Side-chain swaps in a minibinder against a Gemmatimonas DOMON domain

The surface this binder covered had two parts: a short helix with its neighbouring loops, and a patch of strands beside it. The target was a DOMON domain-containing protein from Gemmatimonas groenlandica, and the 65-residue starting binder laid its N-terminal loop and first helix over the first part and its second helix over the other. Every structure and binding outcome here was computed, and none was measured.

Target sequence: MPAATPAAPAADSGAVLALDGEGLRVFLQPSGAARLIAFGDARSVVVATVTRLRGGIQPEIAENLECRATVATWPTSGLQLWFTSDSADSAARFIGWSLGGRAPTDSTMPKLTTPSGIGLGSTRAALDSVYVARVARSSLGVEFSAGGLAGILATARPDAPIQNLWAGQVCLAR

Starting binder: MSFFSGLSSEEQKLQLRKMFKHYLKLRKKSKNGGKNSVALYYFYYYNREPLEKSGDPEFKEFFRR

Each mutant was made from the best design so far and compared with it. Swaps are always in the binder, and three-letter residues belong to the target unless I call them the binder's.

The first mutant changed glutamate 11 to isoleucine, leucine 14 to serine and tyrosine 46 to phenylalanine. The glutamate and leucine had touched Val132, the glutamate also forming a salt bridge with Arg134, while the tyrosine had hydrogen-bonded to Arg25 and the Ala34 backbone. The combination was strongly disfavored by the calculation, which found no reliable placement for the binder. A charge pair, a greasy contact and a hydroxyl had gone together, so none could be singled out.

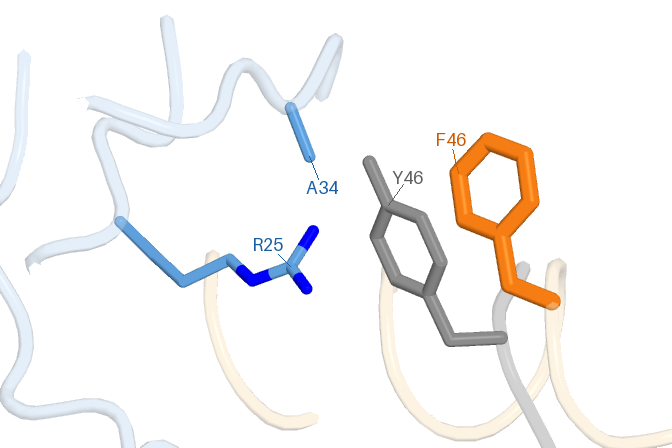
Tyrosine 46 to phenylalanine overlaid on the earlier pose near Arg25 and Ala34, with the old side chain gray, the new one orange and target residues blue. Only one of the repeated predictions is pictured each time, with dashes for its possible hydrogen bonds; the text goes by what most predictions agree on, which may be fewer bonds.

Next came serine 2 to alanine, phenylalanine 3 to valine and lysine 18 to isoleucine. The serine had touched Glu22 and the phenylalanine Tyr131, while the lysine had run along Ser129 through Val132 and hydrogen-bonded to the Asp128 backbone. This mutant was predicted to bind more weakly. The N-terminal loop gained contacts, but the isoleucine reached only Val130, and the binder's His22 lost its bond to the Ser116 backbone. Losing the lysine's reach and amine may have outweighed the gains.

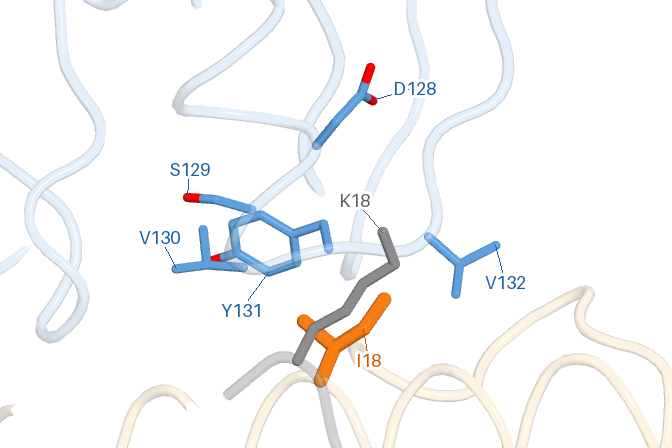
Lysine 18 to isoleucine beside Asp128 through Val132.

Glutamate 11 to phenylalanine, made alone, replaced the partner of Val132 and Arg134. It was predicted to be severely deleterious, and no dependable complex emerged. An aromatic ring could not supply the salt bridge, and its bulk may also have fitted poorly.

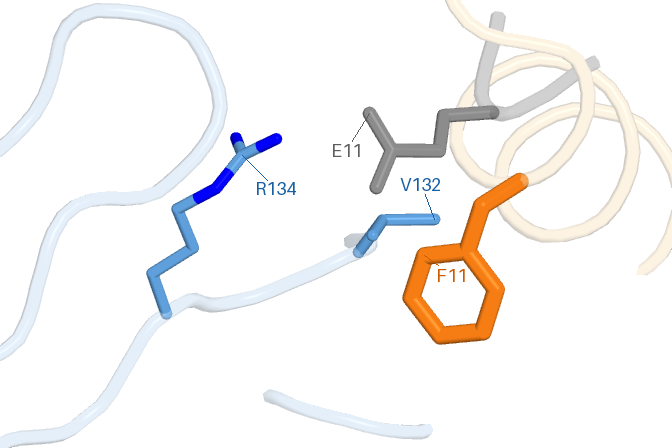
Glutamate 11 to phenylalanine overlaid on the earlier pose, with Val132 and Arg134.

Phenylalanine 3 to leucine was paired with tyrosine 45 to asparagine. The phenylalanine had rested against Tyr131, and the tyrosine had no lasting target contact. The pair came out ahead in the prediction and became the best design so far. The leucine kept the Tyr131 contact, the asparagine stayed clear of the target, and the binder shifted, its Gln15 gaining a hydrogen bond to the Val130 backbone. Better seating may explain the gain, but neither swap could be credited separately.

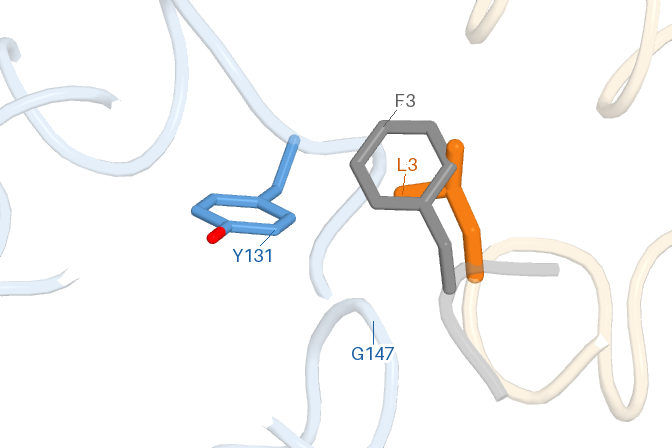
Phenylalanine 3 to leucine, with Tyr131 and Gly147.

Serine 2 to valine altered a residue that lay against Glu22 and bonded to it through its backbone. The swap was predicted to be neutral and was not kept. Valine touched Gly21, Glu22 and Gly148 without that bond, perhaps an even trade.

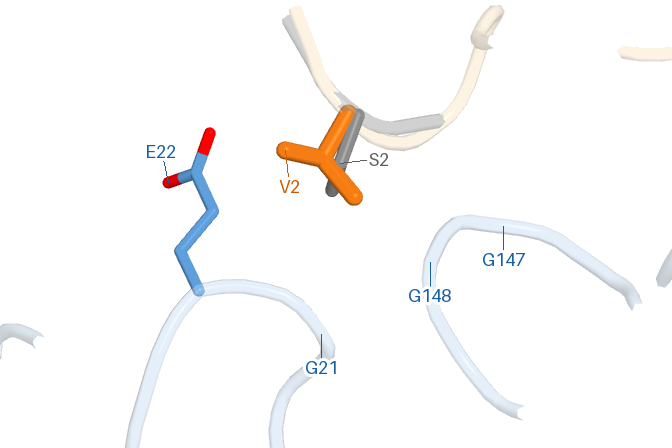
Serine 2 to valine among Gly21, Glu22, Gly147 and Gly148.

In the second helix, valine 38 to histidine replaced a side chain that had touched Phe27. The prediction put it about level, so valine stayed. Histidine hydrogen-bonded to Gln29 instead, apparently exchanging a small hydrophobic contact for a polar one of similar worth.

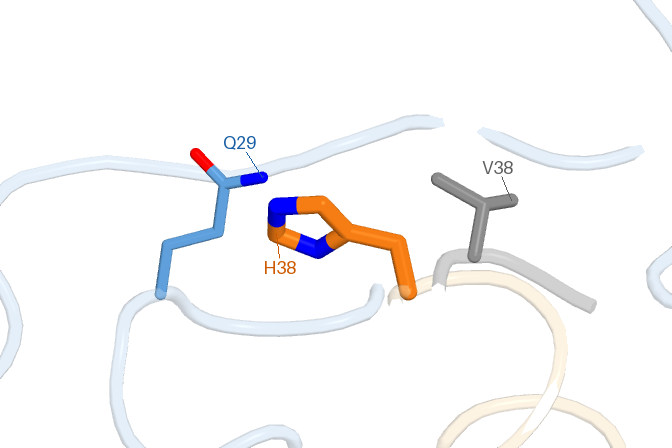
Valine 38 to histidine near Gln29, with the old binder overlaid on the new pose.

Leucine 3 to arginine put a charge where the binder had met Tyr131. Predicted binding hardly changed, and leucine remained. The arginine lay against Gly147, and the binder's Gln15 lost its bond to Val130, which suggested that neither that bond nor the leucine's contact was essential.

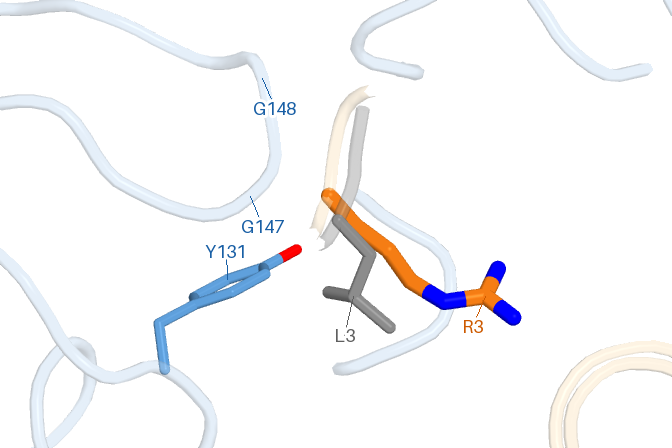
Leucine 3 to arginine, with Tyr131, Gly147 and Gly148.

Glutamate 11 to lysine came with glycine 34 to arginine and tyrosine 42 to methionine. The glutamate had paired with Arg134, the glycine had no regular partner, and the tyrosine had touched Phe27 and Pro115. This mutant fell far behind in the prediction, without a credible binding position. A positive charge facing Arg134 was the obvious suspect, although the other swaps may have contributed.

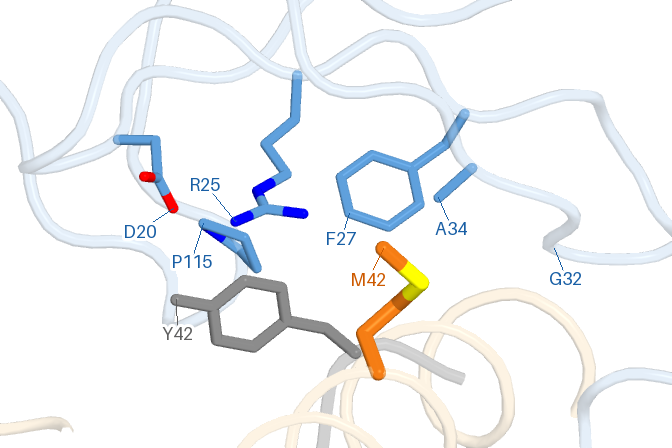
Tyrosine 42 to methionine overlaid on the earlier pose, with Asp20, Arg25, Phe27 and Pro115.

Valine 38 to leucine enlarged the side chain next to Phe27. The calculation showed no real preference, and the swap was dropped. Leucine touched Gln29 instead, while the binder's Tyr42 traded Pro115 for Val16, so contacts seemed to move without improving.

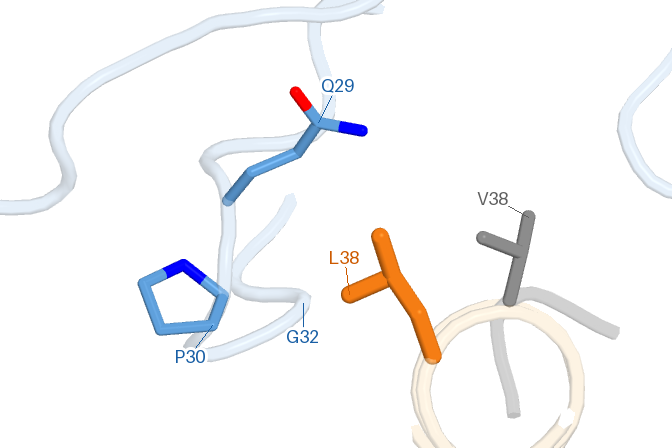
Valine 38 to leucine near Gln29, Pro30 and Gly32, with the old binder overlaid on the new pose.

Glycine 34 to alanine, tyrosine 42 to phenylalanine and phenylalanine 62 to tyrosine were tried together. Only the tyrosine had consistently touched the target, at Phe27 and Pro115. The set was predicted to be neutral and was not carried forward. The new ring at 42 kept both contacts and added Arg25, suggesting that the hydroxyl had mattered little. The other two positions stayed out of the interface.

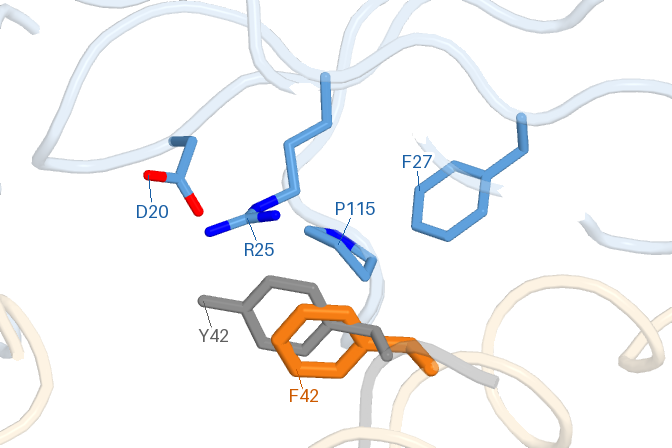
Tyrosine 42 to phenylalanine, with Asp20, Arg25, Phe27 and Pro115.

Another mutant combined glutamine 15 to glutamate, valine 38 to methionine and phenylalanine 62 to proline. The glutamine had hydrogen-bonded to the backbones of Val130 and Val132, the valine had touched Phe27, and the phenylalanine had no steady partner. The calculation heavily disfavored it and could not place the binder with confidence. Glutamate lacks the amide that donates hydrogen bonds to backbone carbonyls, and proline may have disturbed the third helix, so either could have been responsible.

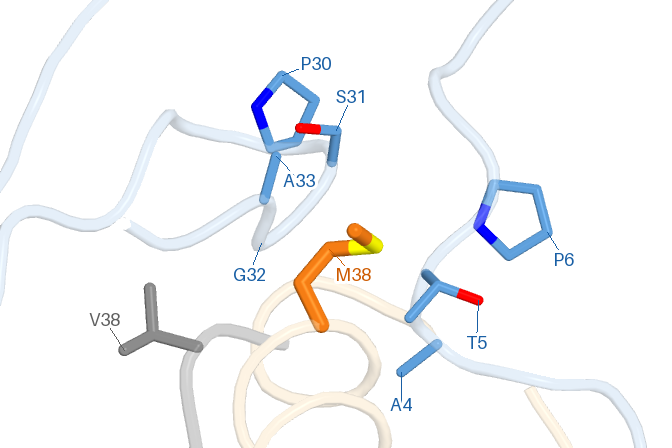
Valine 38 to methionine overlaid on the earlier pose, with Ala4 through Pro6 and Pro30 through Ala33.

Leucine 7 to glutamate changed a loop residue that had leaned on Val132. It was predicted to be highly deleterious, leaving no trustworthy pose. Even with Arg134 nearby, a carboxylate was probably a poor cover for the hydrophobic valine.

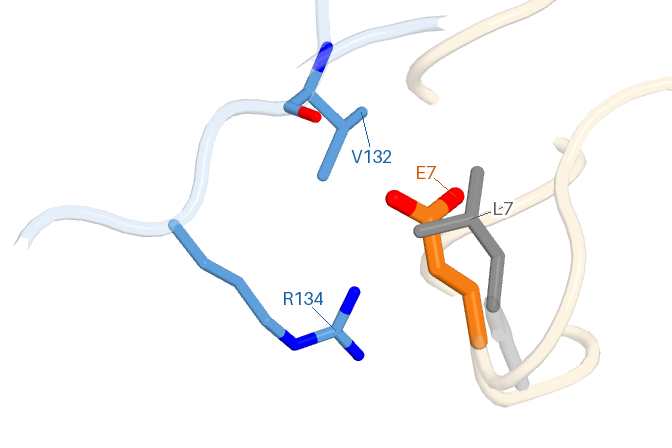
Leucine 7 to glutamate overlaid on the earlier pose, with Val132 and Arg134.

Three neighbours then changed at once: tyrosine 41 to leucine, tyrosine 42 to asparagine and phenylalanine 43 to tyrosine. The first had touched Phe27, Gly32 and Ala34, the second Phe27 and Pro115, and the third nothing consistently. The mutant was predicted to bind more tightly and became the best design so far. In a shifted pose, the leucine met Ser31 and Gly32, the asparagine touched Phe27 and hydrogen-bonded to Gln29, and the new tyrosine reached Pro115 and Ser116. Trimming two large rings may have let the helix settle differently, though the gain belonged to the set.

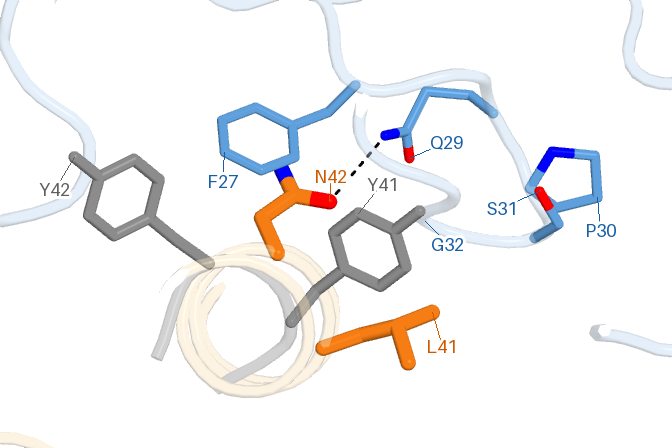
Tyrosine 41 to leucine and tyrosine 42 to asparagine near Phe27 and Gln29 through Gly32, with the old binder overlaid on the new pose.

Valine 38 to glutamine followed, at a position that now only grazed Gln29. It was predicted to be beneficial and was carried forward. The glutamine merely brushed Pro30, Ser31 and Gly32, and the binder's Asn42 lost its bond to Gln29, so the contacts did not explain the gain.

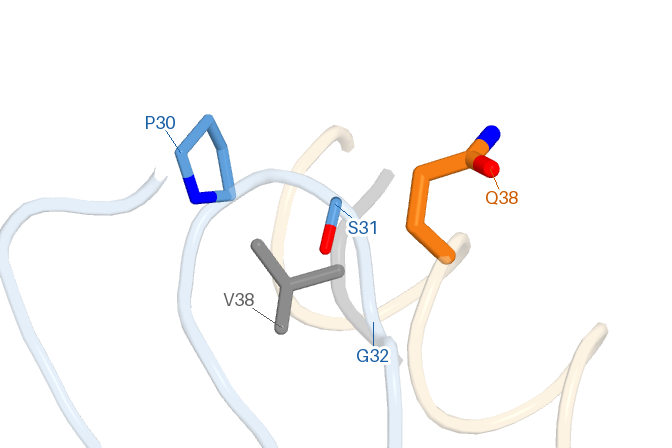
Valine 38 to glutamine near Pro30, Ser31 and Gly32, with the old binder overlaid on the new pose.

Leucine 7 to glutamine put an uncharged polar group in place of a Val132 contact. Predicted binding was much weaker. The glutamine only skimmed Val132, Arg134 and Gly147, and the binder's Leu3 came away from Tyr131. Taken with the glutamate result, this pointed to polarity, and not just charge, as the problem.

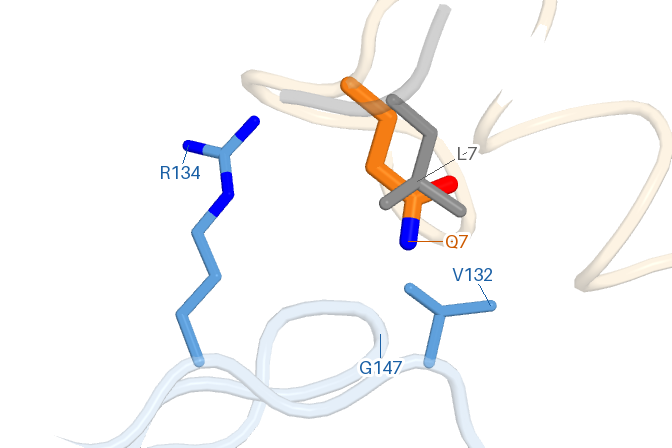
Leucine 7 to glutamine, with Val132, Arg134 and Gly147.

Serine 2 to aspartate was combined with lysine 18 to methionine and lysine 35 to asparagine. The serine had shared a backbone hydrogen bond with Gly148, lysine 18 had bonded to the Asp128 backbone and lain along Ser129 through Val132, and lysine 35 had touched Gln29 and Pro30. The mutant came out far behind in the prediction. The aspartate sat near the like charge of Glu22, the methionine lost Asp128 and Val132, and the asparagine held no steady contact. Any of these could have hurt.

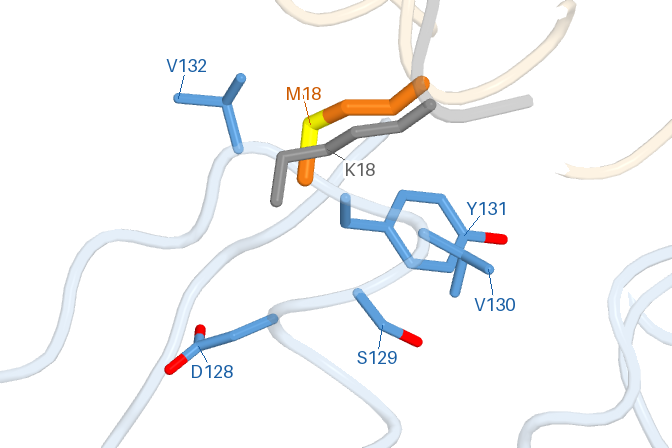
Lysine 18 to methionine beside Asp128 through Val132.

Glutamine 15 to methionine came with leucine 40 to lysine. The glutamine had bonded to the Val130 and Val132 backbones, and the leucine had covered Pro115 and Ser116. The pair was strongly disfavored by the calculation. Methionine touched Tyr131 and Val132 but made neither hydrogen bond, and the lysine had no lasting contact. Both parts of the interface lost something, so the cost could not be apportioned.

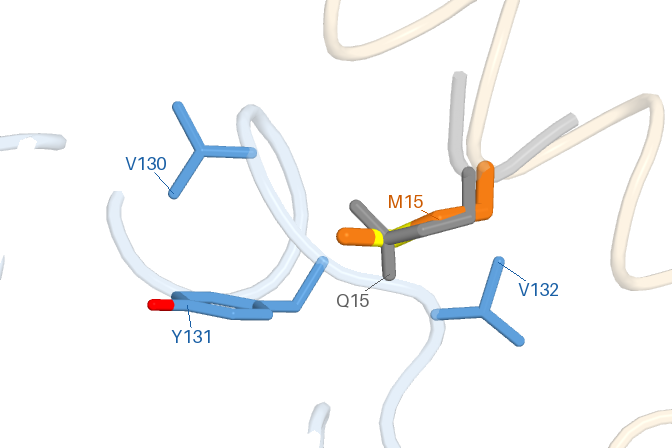
Glutamine 15 to methionine, with Val130, Tyr131 and Val132.

Leucine 7 to phenylalanine offered Val132 a larger partner. It was predicted to be neutral, and leucine stayed. The ring touched Val132 and Arg134, while the binder's Glu11 lost its Val132 contact but kept its salt bridge. Hydrophobic character seemed to matter more here than exact shape.

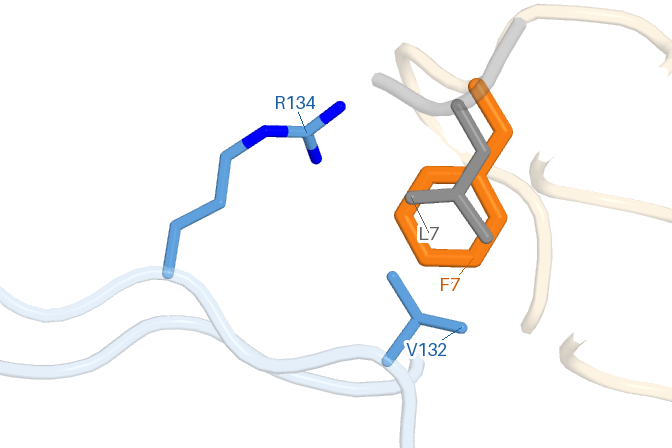
Leucine 7 to phenylalanine, with Val132 and Arg134.

Glutamate 11 to asparagine shortened and neutralized the side chain that had touched Val132 and paired with Arg134. It was predicted to be very deleterious, with no convincing docked arrangement. Polarity alone was apparently not enough, and all four replacements tried here had removed the negative charge.

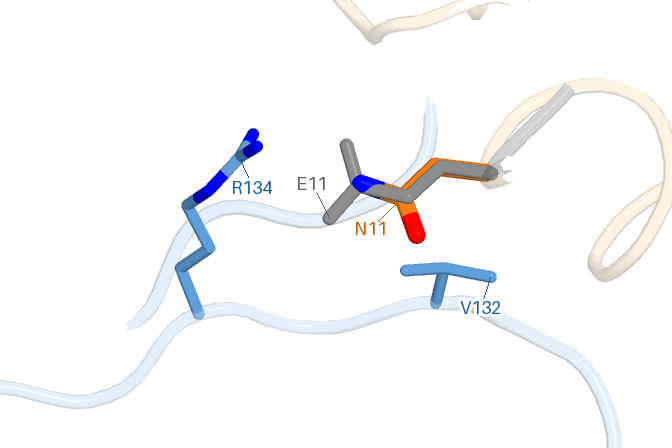
Glutamate 11 to asparagine overlaid on the earlier pose, with Val132 and Arg134.

The best design overall was the mutant that introduced glutamine 38. It also carried leucine 3, leucine 41, asparagine 42, tyrosine 43 and asparagine 45. It came out far ahead of the start in the prediction, with a confidently modelled interface.

Final binder: MSLFSGLSSEEQKLQLRKMFKHYLKLRKKSKNGGKNSQALLNYYNYNREPLEKSGDPEFKEFFRR

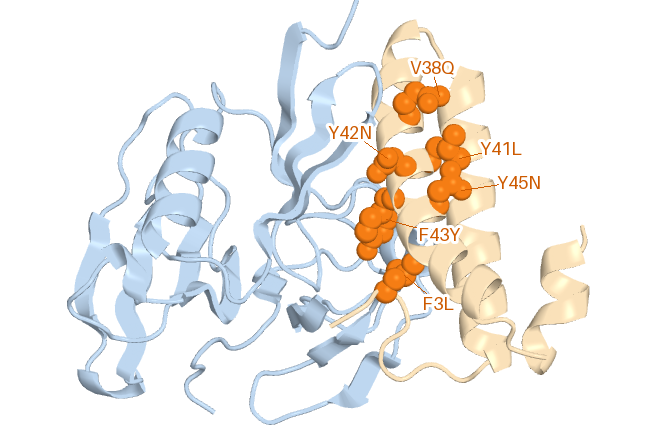
The whole final complex, with the target pale blue, the binder pale orange and side chains that differ from the start as orange spheres.

Around Val132 and Arg134, the predictions favored keeping what the binder began with. The clearest preferences, both shown by single swaps, were glutamate at 11 to pair with Arg134 and a hydrophobic residue, leucine or phenylalanine, at 7 to cover Val132. The binder's Gln15 and Lys18 also appeared valuable for hydrogen-bonding to the backbone between Asp128 and Val132, though they were only ever changed alongside other residues. Its Leu14 and His22 completed that side, against Val132 and Ser116 respectively.

The second helix had more room for change. There the predictions favored glutamine at 38, for unclear reasons, and leucine, asparagine and tyrosine together at 41 to 43. In the final model, the binder's Asn42 bonded to the Gly32 backbone, its Tyr43 to Asp20 and its Tyr46 to Glu22, with both rings against Arg25, while its Leu40 covered Pro115 and Ser116. Positions 2 and 3 tolerated some variety. What the predictions argued against was a polar residue at 7 or losing the acid at 11 and, less certainly, giving up the hydrogen-bond donors at 15 and 18, putting a charge at 40, or placing an acid at 2 beside Glu22.